User: The target is a transcriptional repressor from Alphaproteobacteria, and the binder is a 79-residue minibinder.

Target sequence: MVQNVAVYRGSFLINLNVKCEEMITNYKSSAIERCYEGNFSLTPQRLMVLEAVSEQEKPISAYDLRAKIKKIGADLNIATIYRILDFWCNLSLVHRISAINKFVRCTAPEEKHIHVINCCQKCEDLVETCNEAMGLDLERGTAQLGLSLTTNGHIEIPVICSRCG

Starting binder: NKISEETKKEIKKVAKKLLKEYLKKEYGVDDSEEWKYYIEALAELMAIYFAKKQGDISEEYKKEMKKYIKDVIKRLLKQ

In silico complex, binder last:
């Protein structure tokens, strides 16, 4: 039985049994909580980047994010955008999709298991879940190799979605 | 879920007022478009955070809520 794991398609394709309002509420609450409890500043630039990423339905490049932020009146250079994205990635509120060098909102910020991002190689639709829901005991497997999992990471799995397959 | 839209609106209103006062006092900020965006966005986040964390807000908690909002503002904007 899957608990506390939502099946999603893209940044805003949330489980239809959960209202979009509640998912956004949980995301925003987690963002301010992690900054407050971790003693990190929530500067105007950090907040602006978080809001812009959270509004996207699909993964967004740092360059496209910069363009969107410029339209709302802030001209942040690309290096600043990347630094802020890294900040949010380290807090597990944004995921970097390495294969396409794009960023997406974490759709399950309260999920304590290792987040797994299934990215369609043809259309870039995403399904976020966790290792437990996929039957992957990664903690045991890495421990048997003498390795320790980090708490800030995620796993990317290249897939072909049913629409593209 | 115990969060009402009316409760969130009230918290947001208080948070916006306190943010404006803090930014003006500490940074001399005027009503520019950049700062209006920040104030609106952060006040929304604070409204969600406090409403979710507290549940119900009584008149007694309203006074203490202002104190906590000021503390959060100082901490989140310190840097």
């Amino acid at each position: 039985m899957v608990q506390n794991v939502a099946v999603y398609r893209g940044s805003f394709l949330i489980n239809l049994n959960v209202k979009c309002e509640e998912m956004i509420t949980n995301y925003k609450s987690s963002a301010i909580e992690r900054c407050y409890e971790g003693n990190f500043s929530l500067t105007p630039q950090r907040l602006m980047v978080l809001e812009a990423v959270s509004e996207q339905e699909k993964p967004i490049s740092a360059y496209d994010l910069r363009a969107k932020i410029k339209k709302i009146g802030a001209d942040l250079n690309i290096a600043t955008i990347y630094r802020i994205l890294d900040f949010w990635c380290n807090l597990s509120l944004v995921h970097r999709i390495s294969a396409i060098n794009k960023f997406v909102r974490c759709t399950a910020p309260e999920e304590k298991h290792i987040h797994v991002i299934n990215c369609c190689q043809k259309c870039e639709d995403l399904v976020e879940t966790c290792n437990e829901a996929m039957g992957l005991d990664l903690e045991r497997g890495t421990a048997q190799l003498g390795l320790s999992l980090t708490t800030n990471g995620h796993i990317e799995i290249p897939v072909i979605c049913s629409r593209c397959g | 879920n115990k969060i009402s839209e009316e409760t969130k609106k009230e918290i947001k209103k208080v948070a916006k007022k306190l943010l404006k006062e803090y930014l003006k006092k500490e940074y001399g900020v005027d009503d520019s478009e950049e700062w209006k965006y920040y104030i609106e966005a952060l006040a929304e986040l604070m409204a969600i955070y406090f409403a979710k964390k507290q549940g119900d807000i009584s008149e007694e908690y309203k006074k203490e809520m202002k104190k906590y909002i000021k503390d959060v503002i100082k901490r989140l904007l310190k840097q």

Where do they meet?

Expert: The site spans a target helix carrying T25, K28, I32 and Y36, a loop containing S41 and L42, and the next helix, with P44, L47 and M48. It has a largely hydrophobic middle and polar edges. The binder's second helix lies across it, while its third helix meets the target around Y36 and the loop. All structures and outcomes here come from prediction rather than measurement.

User: What does I48A in the binder's second helix do?

Expert: It is predicted to strengthen binding greatly, and this design becomes the reference, the one that new substitutions are made on and compared with. Alanine rests against target T25 and K28, just as isoleucine does. In addition, binder K8 gains a hydrogen bond to T25, and binder E44 settles against K28. The smaller side chain probably lets the helices approach more closely.

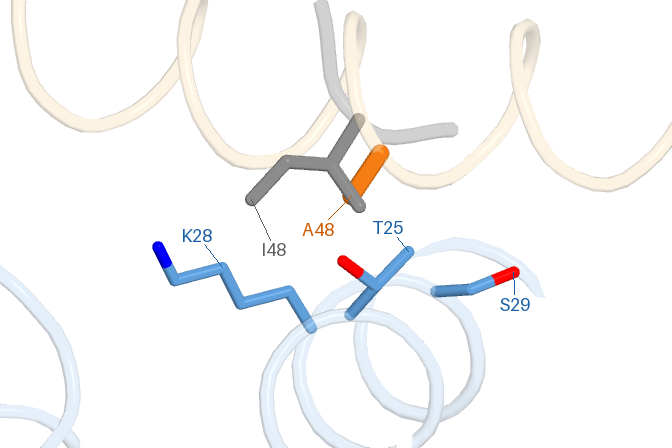
Binder I48A beside target T25, K28 and S29, with the old side chain in gray, the new one in orange and target residues in blue. Here and below, any dashes link polar atoms that lie close in one sampled model; some don't hold up in repeat predictions, and the text doesn't count them.

User: What about K17Q, in the first helix?

Expert: K17Q is predicted to be severely damaging, so lysine stays. Neither side chain keeps a steady contact with the target, and the interface offers no explanation for the loss.

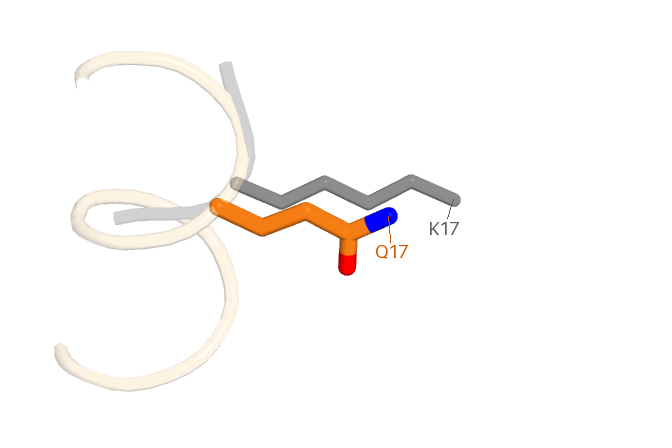
Binder K17Q, with no target residue near enough to be drawn.

User: And K24E, in the same helix?

Expert: This design is predicted to weaken binding and is set aside. Position 24 makes no lasting target contact with either charge. Elsewhere, binder Y37 picks up target I72, while binder L42 loses touch with target L42. The charge reversal may shift the binder's packing indirectly, though the link is uncertain.

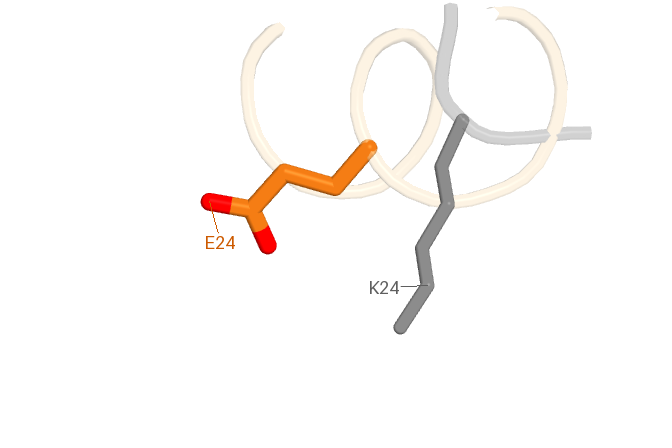
Binder K24E, shown without target residues because none lies close.

User: How does L76K in the third helix fare?

Expert: It is predicted to destabilize the complex sharply, and the reference keeps leucine. That leucine nestles among target I32, C35 and L42, and its backbone hydrogen-bonds to the backbone of target L42. With lysine, the binder cannot be placed reliably. Burying a charge in this hydrophobic patch is the likely cost.

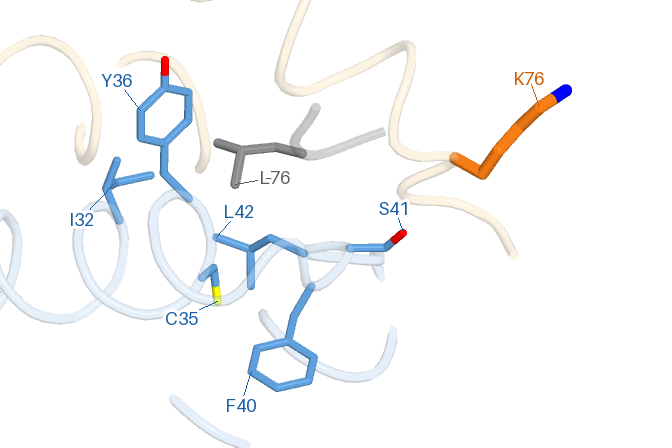
Binder L76K laid onto the earlier design's pose, with target I32, C35, Y36, F40, S41 and L42.

User: What happens with A48Q?

Expert: Binding is predicted to weaken greatly, so alanine remains. Alanine fits against target T25 and K28, whereas the glutamine design has no dependable bound arrangement. Together with the isoleucine result, this suggests there is little room here for a larger side chain, polar or not.

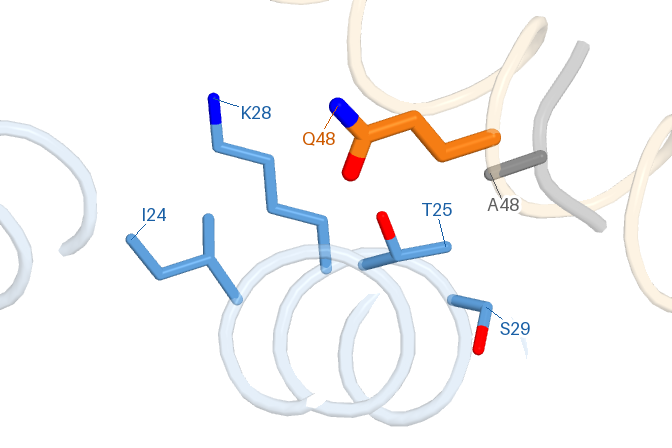
Binder A48Q next to target I24, T25, K28 and S29.

User: What does K78V do, in the binder's tail?

Expert: It is predicted to be highly damaging and is not kept. The backbone of K78 hydrogen-bonds to target S41, while valine holds no steady contact. A beta-branched residue might change the shape of the tail, but that bond alone hardly explains so large an effect.

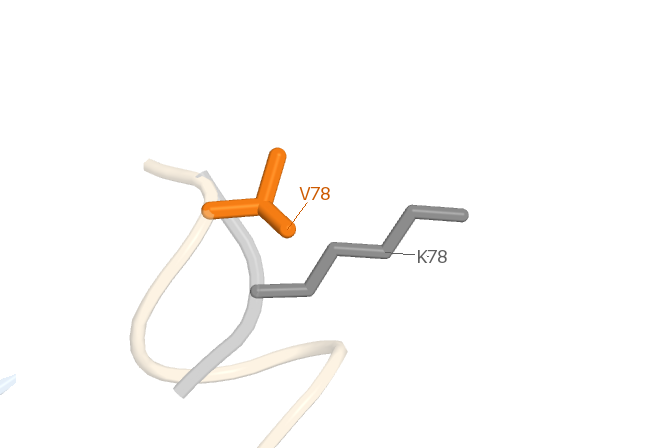
Binder K78V, with the old binder laid onto the new pose and no target residue close enough to draw.

User: And Y49M, in the second helix?

Expert: Y49M is predicted to destabilize the complex severely, so tyrosine stays. Its ring lies across target S29, I32 and E33, and with methionine the binder's position becomes uncertain. A thin, flexible chain probably cannot replace the broad, rigid surface that the ring presents to this helix.

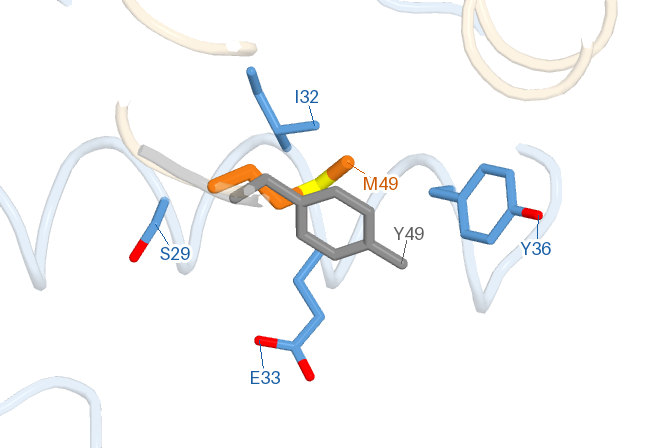
Binder Y49M with target S29, I32, E33 and Y36.

User: How does A41L fare?

Expert: It is predicted to be advantageous, and this design, which also carries I48A, becomes the reference. From the second helix, alanine touches only target L47. Leucine keeps that contact and extends to target E51, plausibly filling spare space beside the nonpolar stretch of the glutamate side chain.

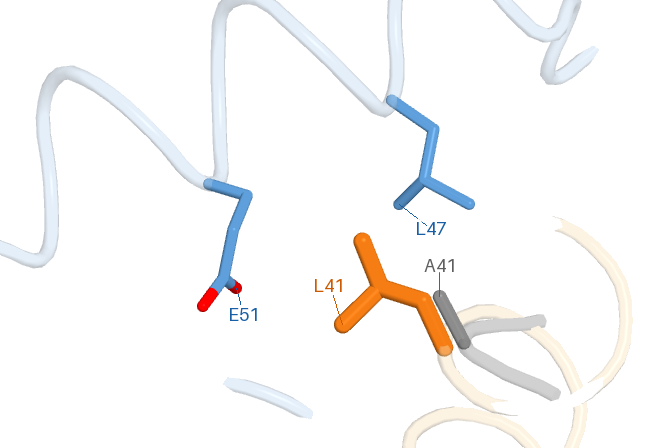
Binder A41L beside target L47 and E51.

User: What about L45F, one turn along?

Expert: L45F is predicted to stabilize the complex and joins the reference. Leucine contacts target K28, I32 and L47. Phenylalanine retains these and also reaches target A31 and L50. The larger ring appears to fill the hydrophobic groove between the two target helices more completely.

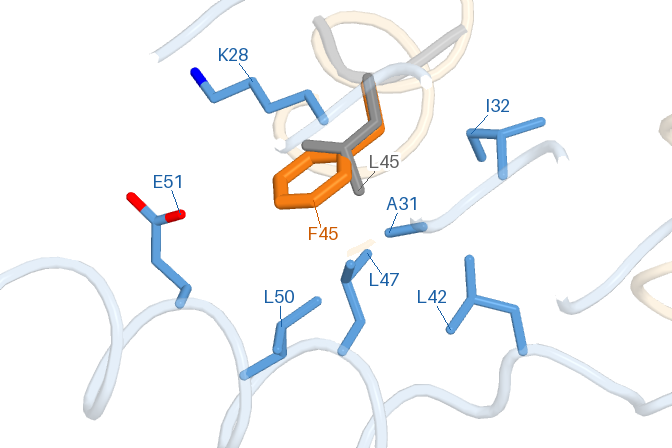
Binder L45F among target K28, A31, I32, L42, L47, L50 and E51.

User: What does E21D in the binder's first helix do?

Expert: It is predicted to be tolerated, with no clear gain, so the reference stands. Neither acid makes a steady target contact, and the charge is conserved. The backbone hydrogen bond from binder K78 to target S41, absent from the current reference, reappears without evident benefit.

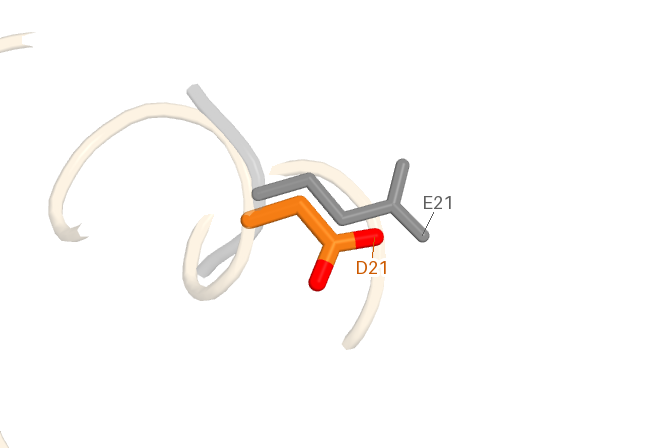
Binder E21D, with no target residue within drawing range.

User: And W35M, in the second helix?

Expert: Predicted binding is about the same, and the reference keeps tryptophan. The ring leans on target P44, while methionine has no lasting partner. Meanwhile, binder E34 gains contact with target M48. Either the new contact compensates, or the tryptophan contributes little.

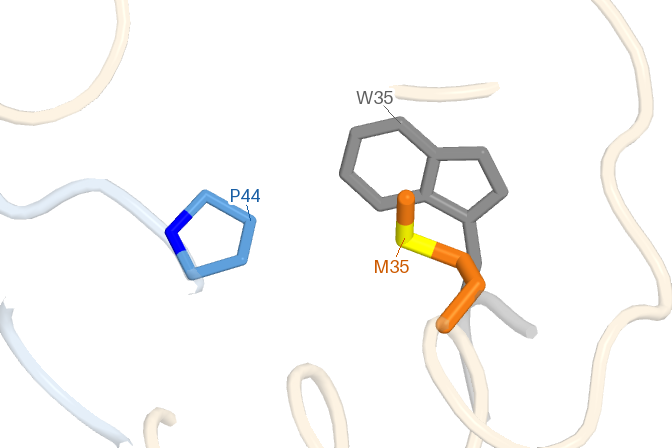
Binder W35M near target P44.

User: How about Y37M?

Expert: This substitution is also predicted to be tolerated, and it is not carried forward. Tyrosine sits against target M48, whereas methionine only grazes target I72. The ring's contact seems dispensable, as might be expected at the rim of an interface.

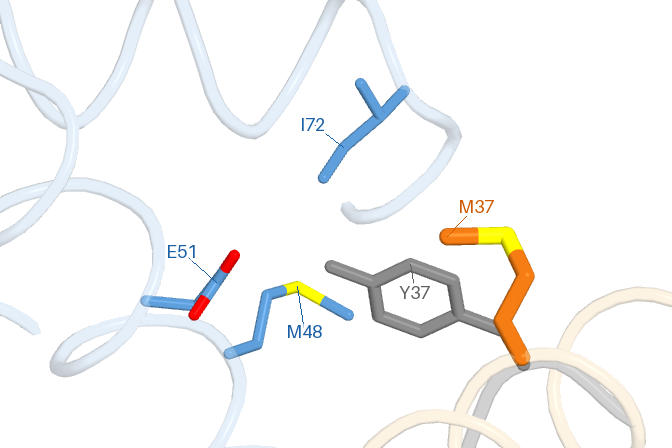
Binder Y37M with target M48, E51 and I72.

User: What happens with L42T in the binder?

Expert: It is predicted to weaken binding, so leucine is retained. This second-helix leucine presses against target L42 and L47, which threonine scarcely reaches. A shorter, more polar side chain probably leaves them poorly covered. Binder K78 regains its backbone bond to target S41, but the design still falls behind.

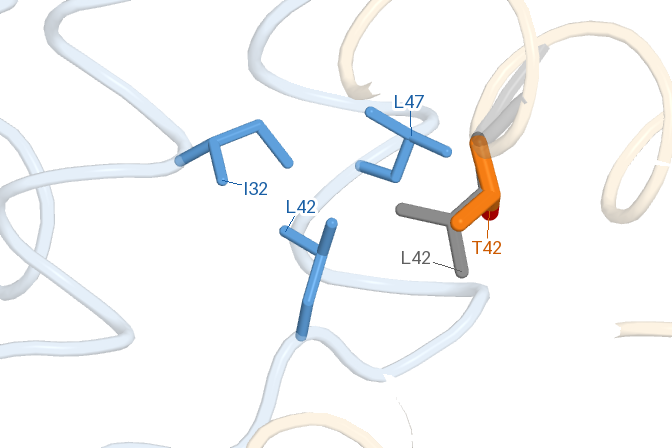
Binder L42T facing target I32, L42 and L47.

User: What does F45K do?

Expert: F45K is predicted to be very damaging, and phenylalanine stays. The ring is surrounded by target K28, A31, I32, L47 and L50, while the lysine design finds no convincing placement. Lysine would put a positive charge into a hydrophobic groove and close to target K28, both likely to be unfavorable.

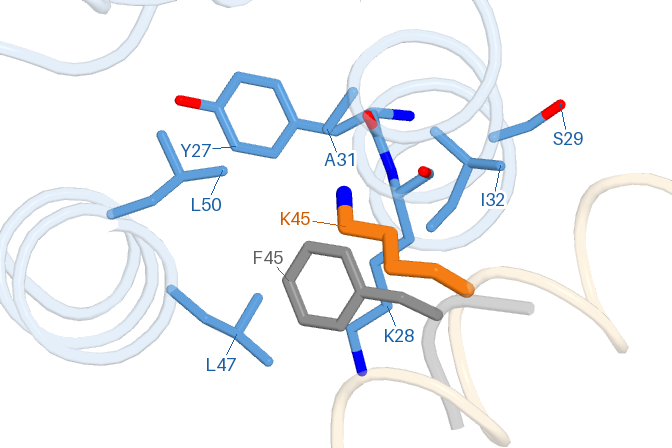
Binder F45K laid onto the earlier design's pose, with target Y27, K28, S29, A31, I32, L47 and L50.

User: And A48D?

Expert: It is predicted to destabilize the complex, leaving the reference unchanged. Aspartate keeps alanine's contact with target K28 but not with T25. The hydrogen bonds from binder K8 to target T25 and from binder K52 to target N26 also disappear, although binder F45 gains target Y27 and the binder's K78 backbone bonds to target S41. Crowding again seems likely, perhaps softened by the opposite charge of K28.

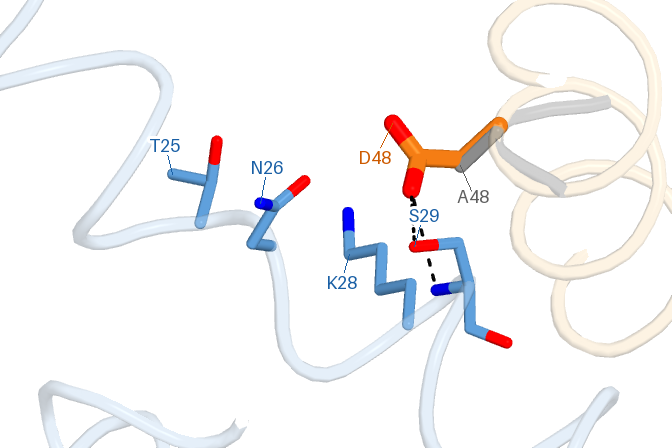
Binder A48D beside target T25, N26, K28 and S29.

User: How does Y38L in the second helix fare?

Expert: It is predicted to weaken binding greatly, so tyrosine is kept. Y38 hydrogen-bonds to the backbone of target L42 and lies against target T43, P44 and L47. Leucine touches only target P44 and M48, and its side chain cannot form that bond. Binder Y37 also loses target M48, and binder R75 loses a hydrogen bond to target Y36. The ring and its hydroxyl probably help seat the binder as a whole.

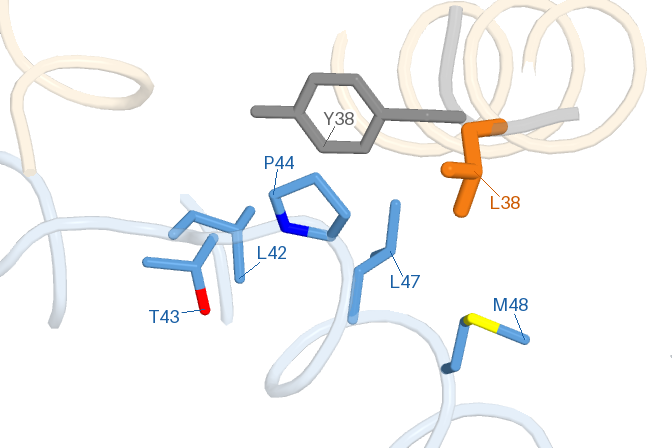
Binder Y38L with target L42, T43, P44, L47 and M48.

User: Which design is best overall?

Expert: The design combining I48A, A41L and L45F. It is predicted to bind far more strongly than the starting binder, and its interface is modelled with confidence.

Its sequence: NKISEETKKEIKKVAKKLLKEYLKKEYGVDDSEEWKYYIELLAEFMAAYFAKKQGDISEEYKKEMKKYIKDVIKRLLKQ

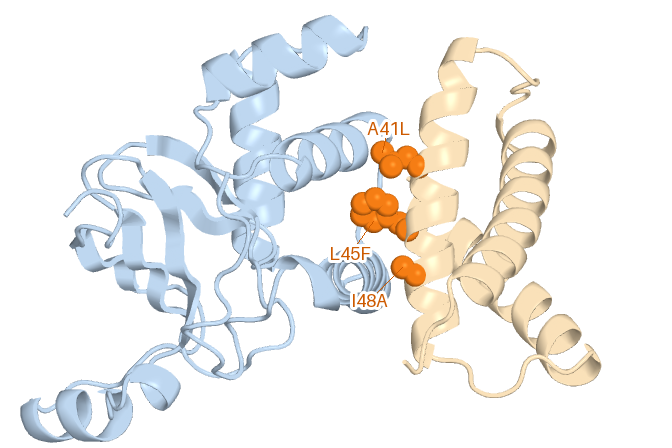
The whole final complex, with the target in pale blue, the binder in pale orange and the side chains changed by A41L, L45F and I48A as orange spheres.

User: What does this target want from a binder?

Expert: The predictions favor a hydrophobic face on the second helix, with side chains sized to the space available. That means phenylalanine at binder position 45 for the groove around target I32 and L47, leucines at 41 and 42 beside it, and a small alanine at 48, where target T25 and K28 come close. They also favor tyrosine at binder position 38, bonding to the target's loop, tyrosine at 49, covering its helix, and leucine at 76, in the patch by target C35.

Around this core, the modelled complex has salt bridges from binder K8, E44 and K52 to target E21, K28 and E110, respectively, and hydrogen bonds from binder D71 and R75 to target Y36, though no substitution tests these directly. Binder positions 21, 35 and 37 each accept the replacement tried.

The predictions argue against lysine at binder positions 45 and 76, larger residues at 48, threonine at 42, and trading the rings at 38 and 49 for the nonaromatic chains tried. They also favor keeping binder K17, K24 and K78, for reasons the contacts leave unclear.